Biochemist: The target is a PepSY domain-containing protein from Alphaproteobacteria, and the binder is a nanobody.

Target: MVLVLLSLPPARAQQAEVKEAAQSFNCKPTKLEVMKQVTGRMPETLYKVSCATPKDAFVLVQCRNRTCTVIR

Starting design: DVQLVESGGGLVQPGGSLRLSCAASGFTISPYIMSWFRQAPGKEREFIGAITSDGRTTYYAVSEKGRFTISRDNSKNTLYLQMNSLRPEDTAVYYCAAIRVVRGSDTPPATVYWGQGTLVTVSS

Computed backbone of the complex, before any changes:
Amino acid sequence: MVLVLLSLPPARAQQAEVKEAAQSFNCKPTKLEVMKQVTGRMPETLYKVSCATPKDAFVLVQCRNRTCTVIR
Amino acid sequence: DVQLVESGGGLVQPGGSLRLSCAASGFTISPYIMSWFRQAPGKEREFIGAITSDGRTTYYAVSEKGRFTISRDNSKNTLYLQMNSLRPEDTAVYYCAAIRVVRGSDTPPATVYWGQGTLVTVSS
């Protein structure tokens, strides 16, 4: 039981980082969608993060090398 | 008035090529990330790809497998999508979008403009 609490799924940890990156650009996330995913030794994921305001707003967040960055 | 207007859609045979344009008026695209999306009947809008404001980096959905090329010409205020090796499954309304992000404040996270779409039909 205790060990389960220490092994959060990697996808959930990455989604939290994606939301935090979006929030640094004043985007309150409402939906995360995977746009591109490359697996293997150098995994890379591109997310589209929908924002609460303005209507239809979104940001793109790239995660690679264990770092998530809003694309500009 | 701010507008994005897609053009270049139409009927094309499988295996063919088509070049879409997205012209901006009322604003300049230079500081914007530009993106292409498409929506087939009965499906959710699907990301195709994006190009950074300086045009140096492009991102593509894996499903496109190198058939599509995004480019921009900031001097003509226009975004392009070159589509090759077209298949019936590429039949959709194609939309462009312009996104500009500003770090941290009470201002909106992005200025977002969407085009009205251009229909591409791939059929024998």

Numbering each chain sequentially, how does this design sit?

Structural biologist: The structures and outcomes here are all predictions, with no measured affinities behind them. The binder's framework lies against the target's strands, with Phe37 and Trp114 on target Phe58, and Phe47 on target Met35 and Leu46. Among the binding loops, CDR1 and CDR2 meet target Ile71, while the long CDR3 covers target Ser24 to Cys27, Pro54 and Phe58.

Biochemist: What happens when binder Ser53 goes to Asn?

Structural biologist: The ranking hardly moves, so the start remains the incumbent, our best design so far. Either side chain at this CDR2 position only grazes target Arg72.

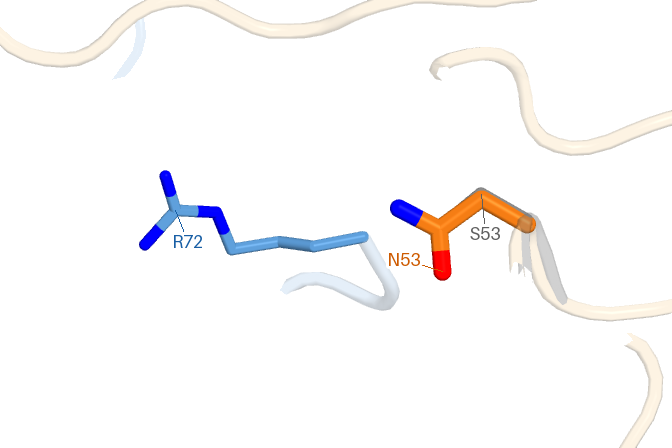
Ser53 to Asn beside target Arg72, with the old side chain gray, the new one orange and the target blue. Dashes in these pictures mark polar contacts in a single prediction; the text follows the consensus of the predictions, so the two can differ.

Biochemist: And Asp106 to Val with Val112 to Glu, both in CDR3?

Structural biologist: That pair ranks far lower. Asp106 brushes target Asn26 and Val112 rests on target Ala57, but the variant cannot be placed reliably. A charge beside that nonpolar alanine may be costly, though neither replacement is tested alone.

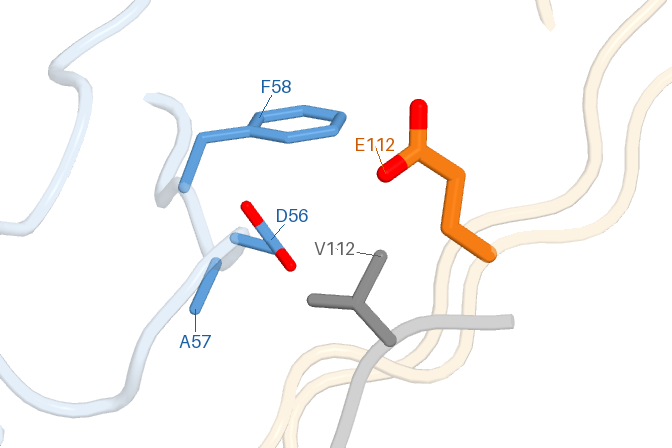
Val112 to Glu, with target Asp56, Ala57 and Phe58.

Biochemist: What about Val102 to Ile in the same loop?

Structural biologist: It comes out level. Both residues skim target Phe25, so the extra carbon seems to find little to do.

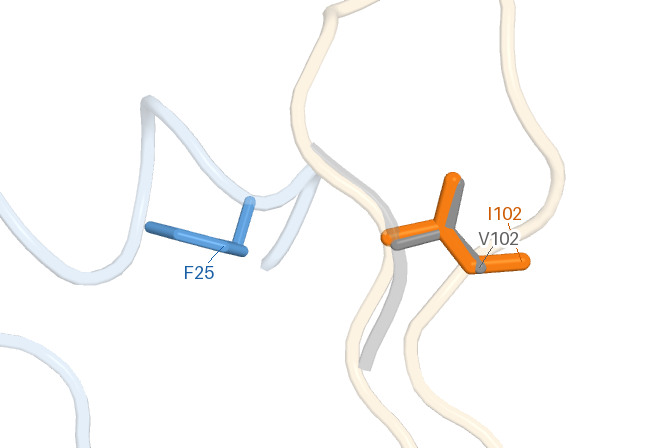
Val102 to Ile, with target Phe25.

Biochemist: How does binder Pro109 to Met fare?

Structural biologist: It underperforms badly in silico. This CDR3 proline nestles against target Asn26, Cys27, Thr53 and Pro54, whereas methionine yields no trustworthy pose. The ring may supply both a compact fit and a restraint on the loop.

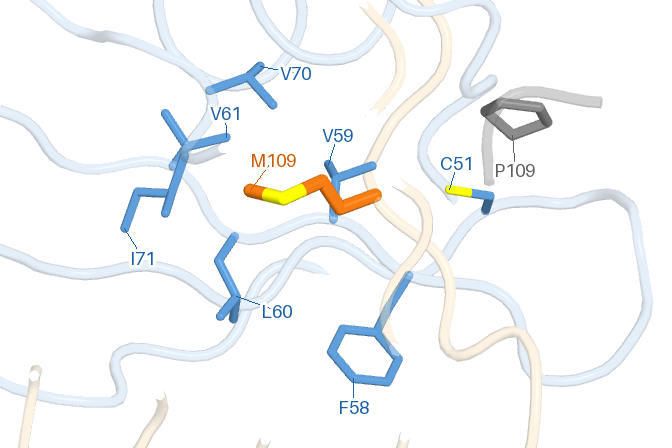
Pro109 to Met, with the variant laid onto the earlier design's pose, and target Cys51, Phe58 to Val61, Val70 and Ile71.

Biochemist: Suppose Tyr59 goes to Phe in CDR2, and Thr107 to Asn in CDR3?

Structural biologist: The step is roughly a tie. Phenylalanine keeps tyrosine's packing on target Leu46 and Ile71 and also reaches Gln62. Position 107 holds a backbone hydrogen bond to target Asn26 either way.

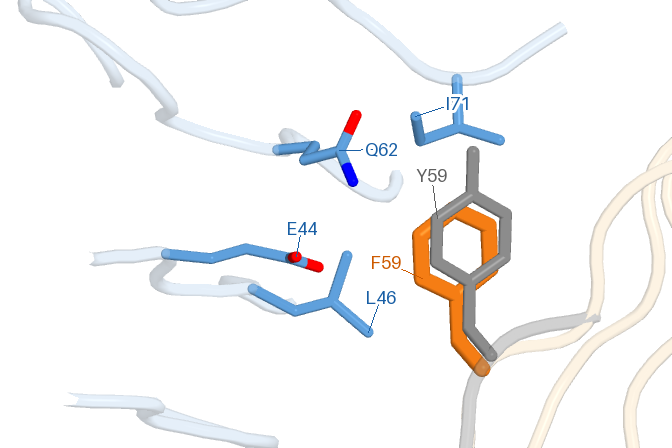
Tyr59 to Phe, with target Glu44, Leu46, Gln62 and Ile71.

Biochemist: And binder Ser53 to Arg?

Structural biologist: No real change in rank. Arginine lies against target Arg72, which serine scarcely reaches. Elsewhere, binder Glu44 moves clear of the like-charged target Glu33, but binder Val101 loses target Val70, so gains and losses may cancel.

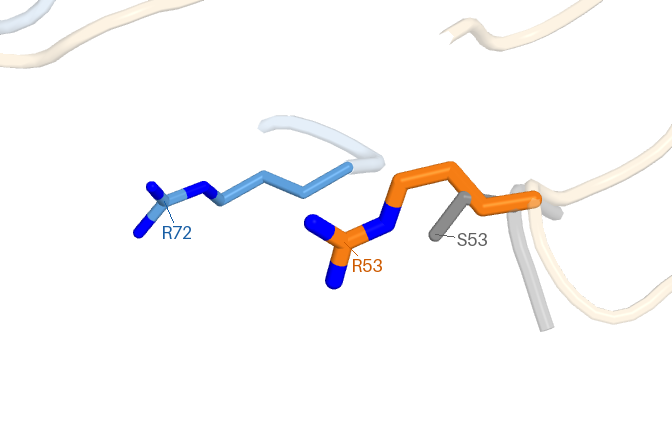
Ser53 to Arg, with target Arg72.

Biochemist: What does Ile33 to Val do in CDR1?

Structural biologist: It comes out ahead in the prediction and becomes the incumbent. Both residues sit against target Ile71 and Arg72, and binder Pro109 loses its packing with target Asn26. The smaller side chain may fit more easily, but the contacts do not explain the gain.

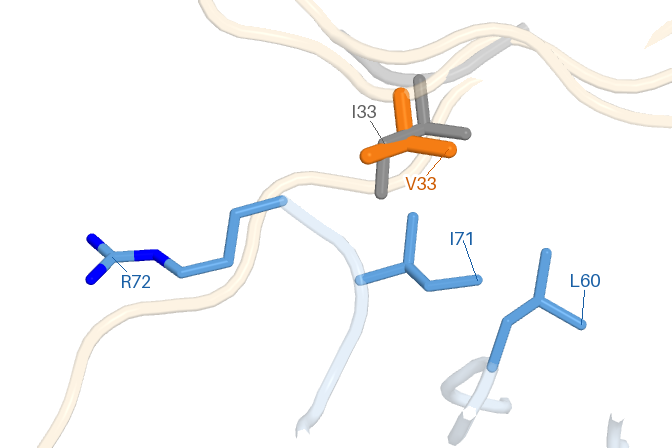
Ile33 to Val, with target Leu60, Ile71 and Arg72.

Biochemist: With Val33 carried forward, what about binder Pro109 to Leu?

Structural biologist: It falls far behind in the prediction. Proline leans on target Pro54, and with leucine no dependable pose emerges. As with methionine, being hydrophobic is apparently not enough.

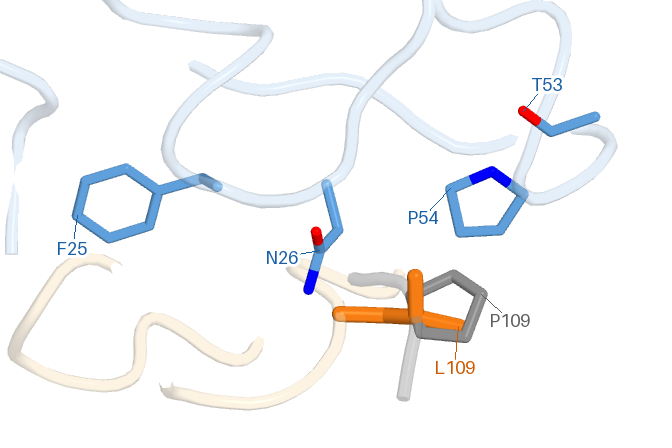
Pro109 to Leu, with target Phe25, Asn26, Thr53 and Pro54.

Biochemist: And its neighbor, Pro108 to Gln?

Structural biologist: That ranks alongside the incumbent. The backbone hydrogen bond from position 108 to target Asn26 survives, although binder Gly104 and Thr107 lose their bonds to that residue.

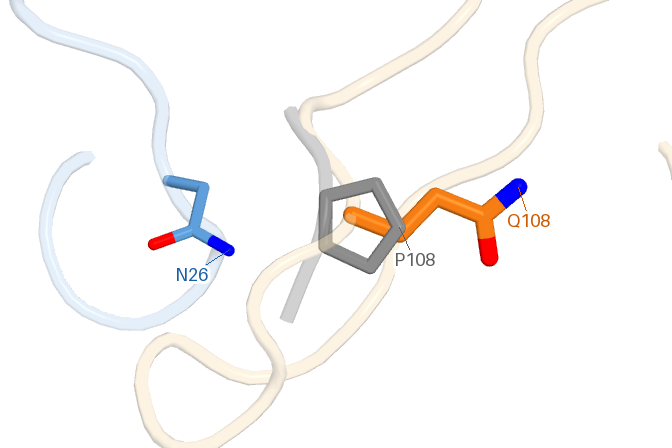
Pro108 to Gln, with target Asn26.

Biochemist: What comes of binder Thr107 to Gly with Pro109 to Arg?

Structural biologist: About even, so the incumbent stays. Glycine keeps the backbone bond to target Asn26 but gives up threonine's additional hydrogen bond. Arg109 still lies against target Pro54 and hydrogen-bonds to Thr53. That polar contact might offset losing the ring, or glycine might help the loop adjust; this step cannot separate them.

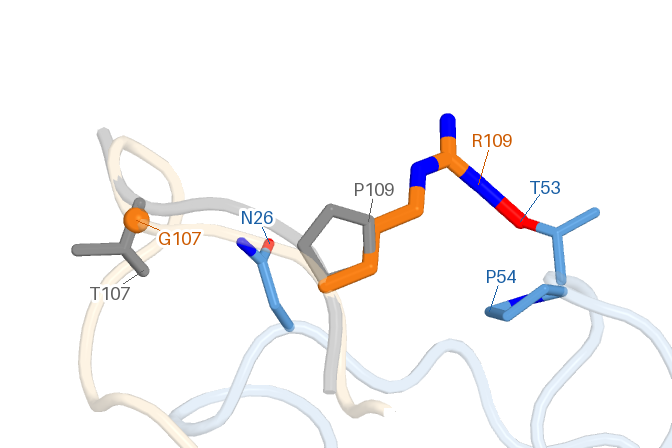
Pro109 to Arg and Thr107 to Gly, with target Asn26, Thr53 and Pro54.

Biochemist: How about Ile99 to Trp with Ser105 to Leu, also in CDR3?

Structural biologist: The variant ranks much lower and has no credible placement. In the incumbent, Ile99 presses on target Phe58 while Ser105 just brushes target Asn26. Tryptophan could be too bulky, but the leucine may share the blame.

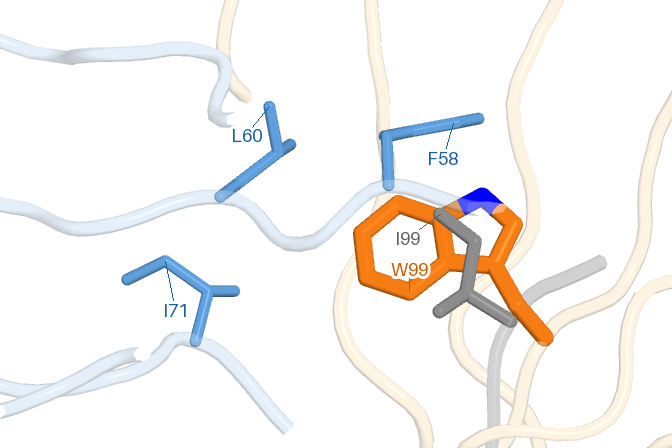
Ile99 to Trp, with target Phe58, Leu60 and Ile71.

Biochemist: And binder Pro108 to Leu?

Structural biologist: The modelled interaction is essentially unchanged. As with glutamine, the backbone bond to target Asn26 persists while those from binder Gly104 and Thr107 go. A contact made through the main chain may explain why such different side chains are tolerated.

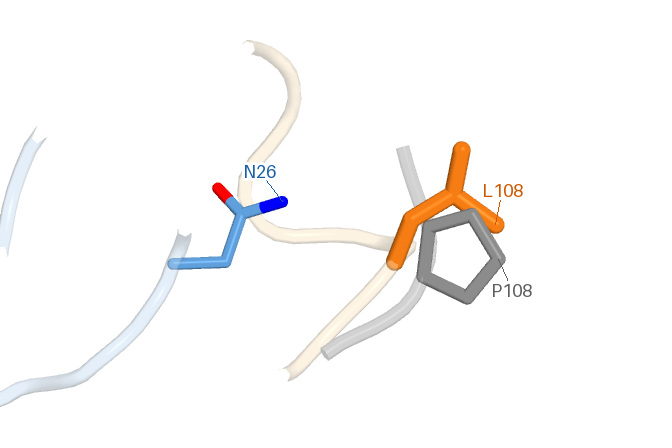
Pro108 to Leu, with target Asn26.

Biochemist: What about binder Val102 to Thr with Thr107 to Gly?

Structural biologist: Together they outperform the incumbent in silico, and both are kept. Val102 only skims target Ser24, Phe25 and Asn26, whereas Thr102 makes a backbone hydrogen bond to Asn26. Gly107 retains just its backbone bond there. A more polar, flexible loop may settle better around that asparagine, though neither replacement earns the credit alone.

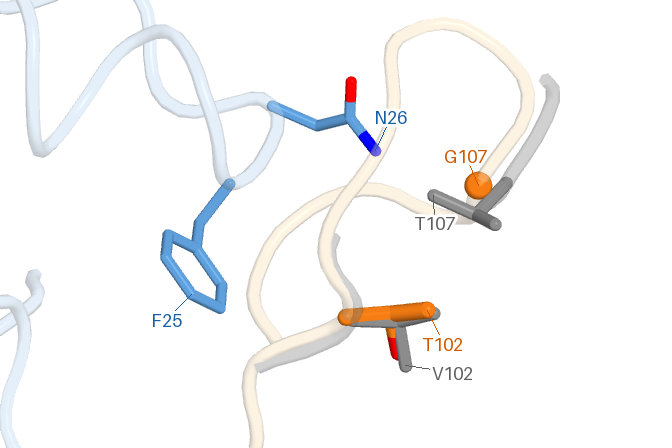
Val102 to Thr and Thr107 to Gly, with target Phe25 and Asn26.

Biochemist: From there, what does binder Ile99 to Leu give?

Structural biologist: A draw, so isoleucine stays. Leucine, equally large and nonpolar, keeps the contact with target Phe58 and adds Val59 without evident benefit.

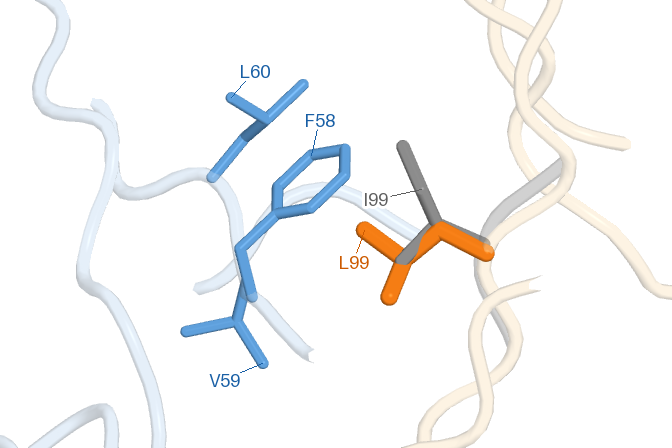
Ile99 to Leu, with target Phe58, Val59 and Leu60.

Biochemist: And binder Tyr59 to Asn?

Structural biologist: The modelled interaction gets stronger, making this the incumbent. Tyrosine's packing against target Gln62 and Ile71 gives way to a hydrogen bond with Gln62, a natural pairing of amides. CDR3 also gains contacts: Ile99 with target Leu60, Pro109 with target Pro54, and a bond between the backbones of Ala110 and target Asn26. Some of the benefit may therefore be indirect.

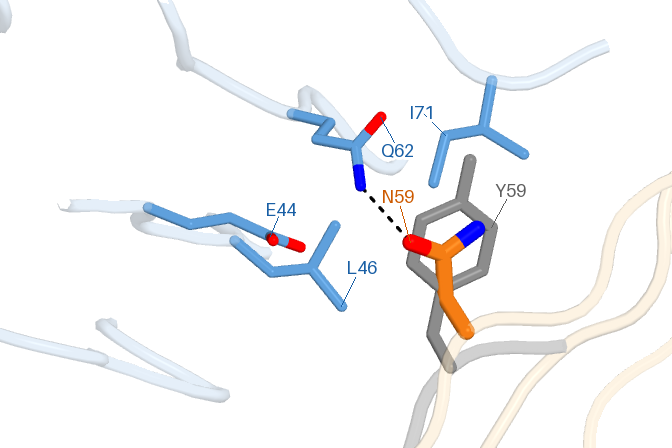
Tyr59 to Asn, with target Glu44, Leu46, Gln62 and Ile71.

Biochemist: What if binder Ile99 to Leu comes with Pro108 to Ile?

Structural biologist: That comes out far behind in the prediction. Leu99 keeps target Phe58 but trades Leu60 for Val59, and binder Val101 loses target Val70. Ile108 hardly reaches target Asn26, forfeiting proline's backbone bond. Isoleucine branches close to the backbone and may distort it where glutamine and leucine do not. Still, Leu99 could also cost more in this incumbent.

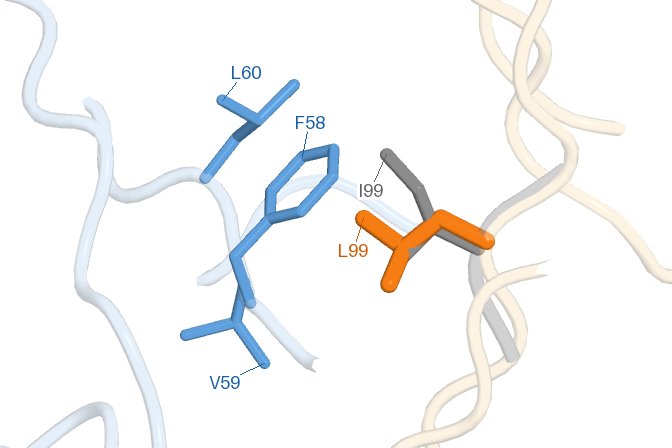
Ile99 to Leu, with target Phe58, Val59 and Leu60.

Biochemist: And binder Pro109 to Ser?

Structural biologist: It ranks far lower. The nanobody adopts a different pose, and in place of proline's packing on target Pro54, serine merely grazes target Thr39 and Gly40. It may lack both proline's rigidity and arginine's reach.

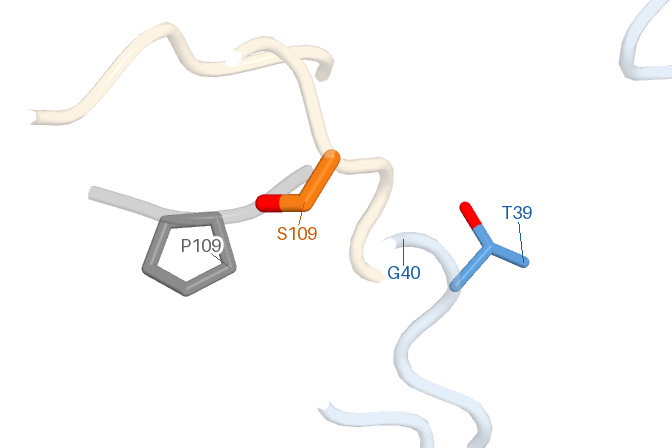
Pro109 to Ser, with the old binder laid onto the new pose, and target Thr39 and Gly40.

Biochemist: Which design ranks highest overall?

Structural biologist: The one carrying Ile33 to Val, Tyr59 to Asn, Val102 to Thr and Thr107 to Gly. It ranks far above the start, and its interface is predicted with confidence.

Its sequence: DVQLVESGGGLVQPGGSLRLSCAASGFTISPYVMSWFRQAPGKEREFIGAITSDGRTTNYAVSEKGRFTISRDNSKNTLYLQMNSLRPEDTAVYYCAAIRVTRGSDGPPATVYWGQGTLVTVSS

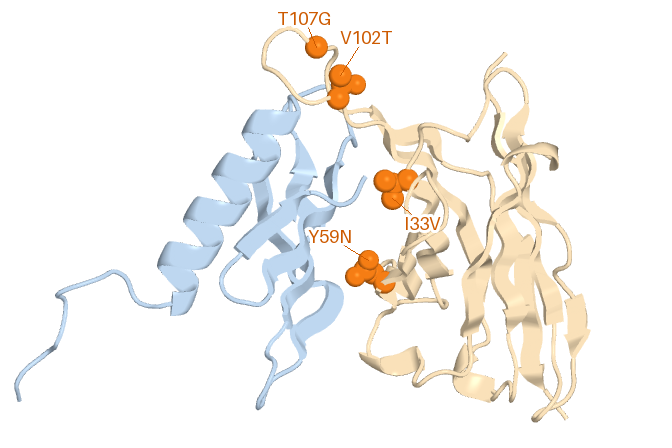
The whole final complex, with the target pale blue, the binder pale orange and side chains that differ from the start as orange spheres.

Biochemist: So what does this target want from a binder?

Structural biologist: The predictions favor nonpolar cover for its strands and backbone hydrogen bonds around its Asn26. The binder's aromatic Phe37, Phe47 and Trp114, along with Val101, supply much of that cover, though none is varied here. Medium-sized hydrophobic residues at binder positions 99 and 112 join them around target Phe58. Compact Val33 suits target Ile71 and Arg72, and a small hydrogen-bonding amide at 59 suits target Gln62.

In CDR3, positions 102, 104, 108 and 110 make the backbone bonds to target Asn26, and Thr102 with Gly107 is the favored pairing. Proline is the safest choice at 109, against target Pro54; only arginine, accompanied by Gly107, holds level. The predictions argue against Met, Leu or Ser there, and against the pairs Val106 with Glu112, Trp99 with Leu105, and Leu99 with Ile108.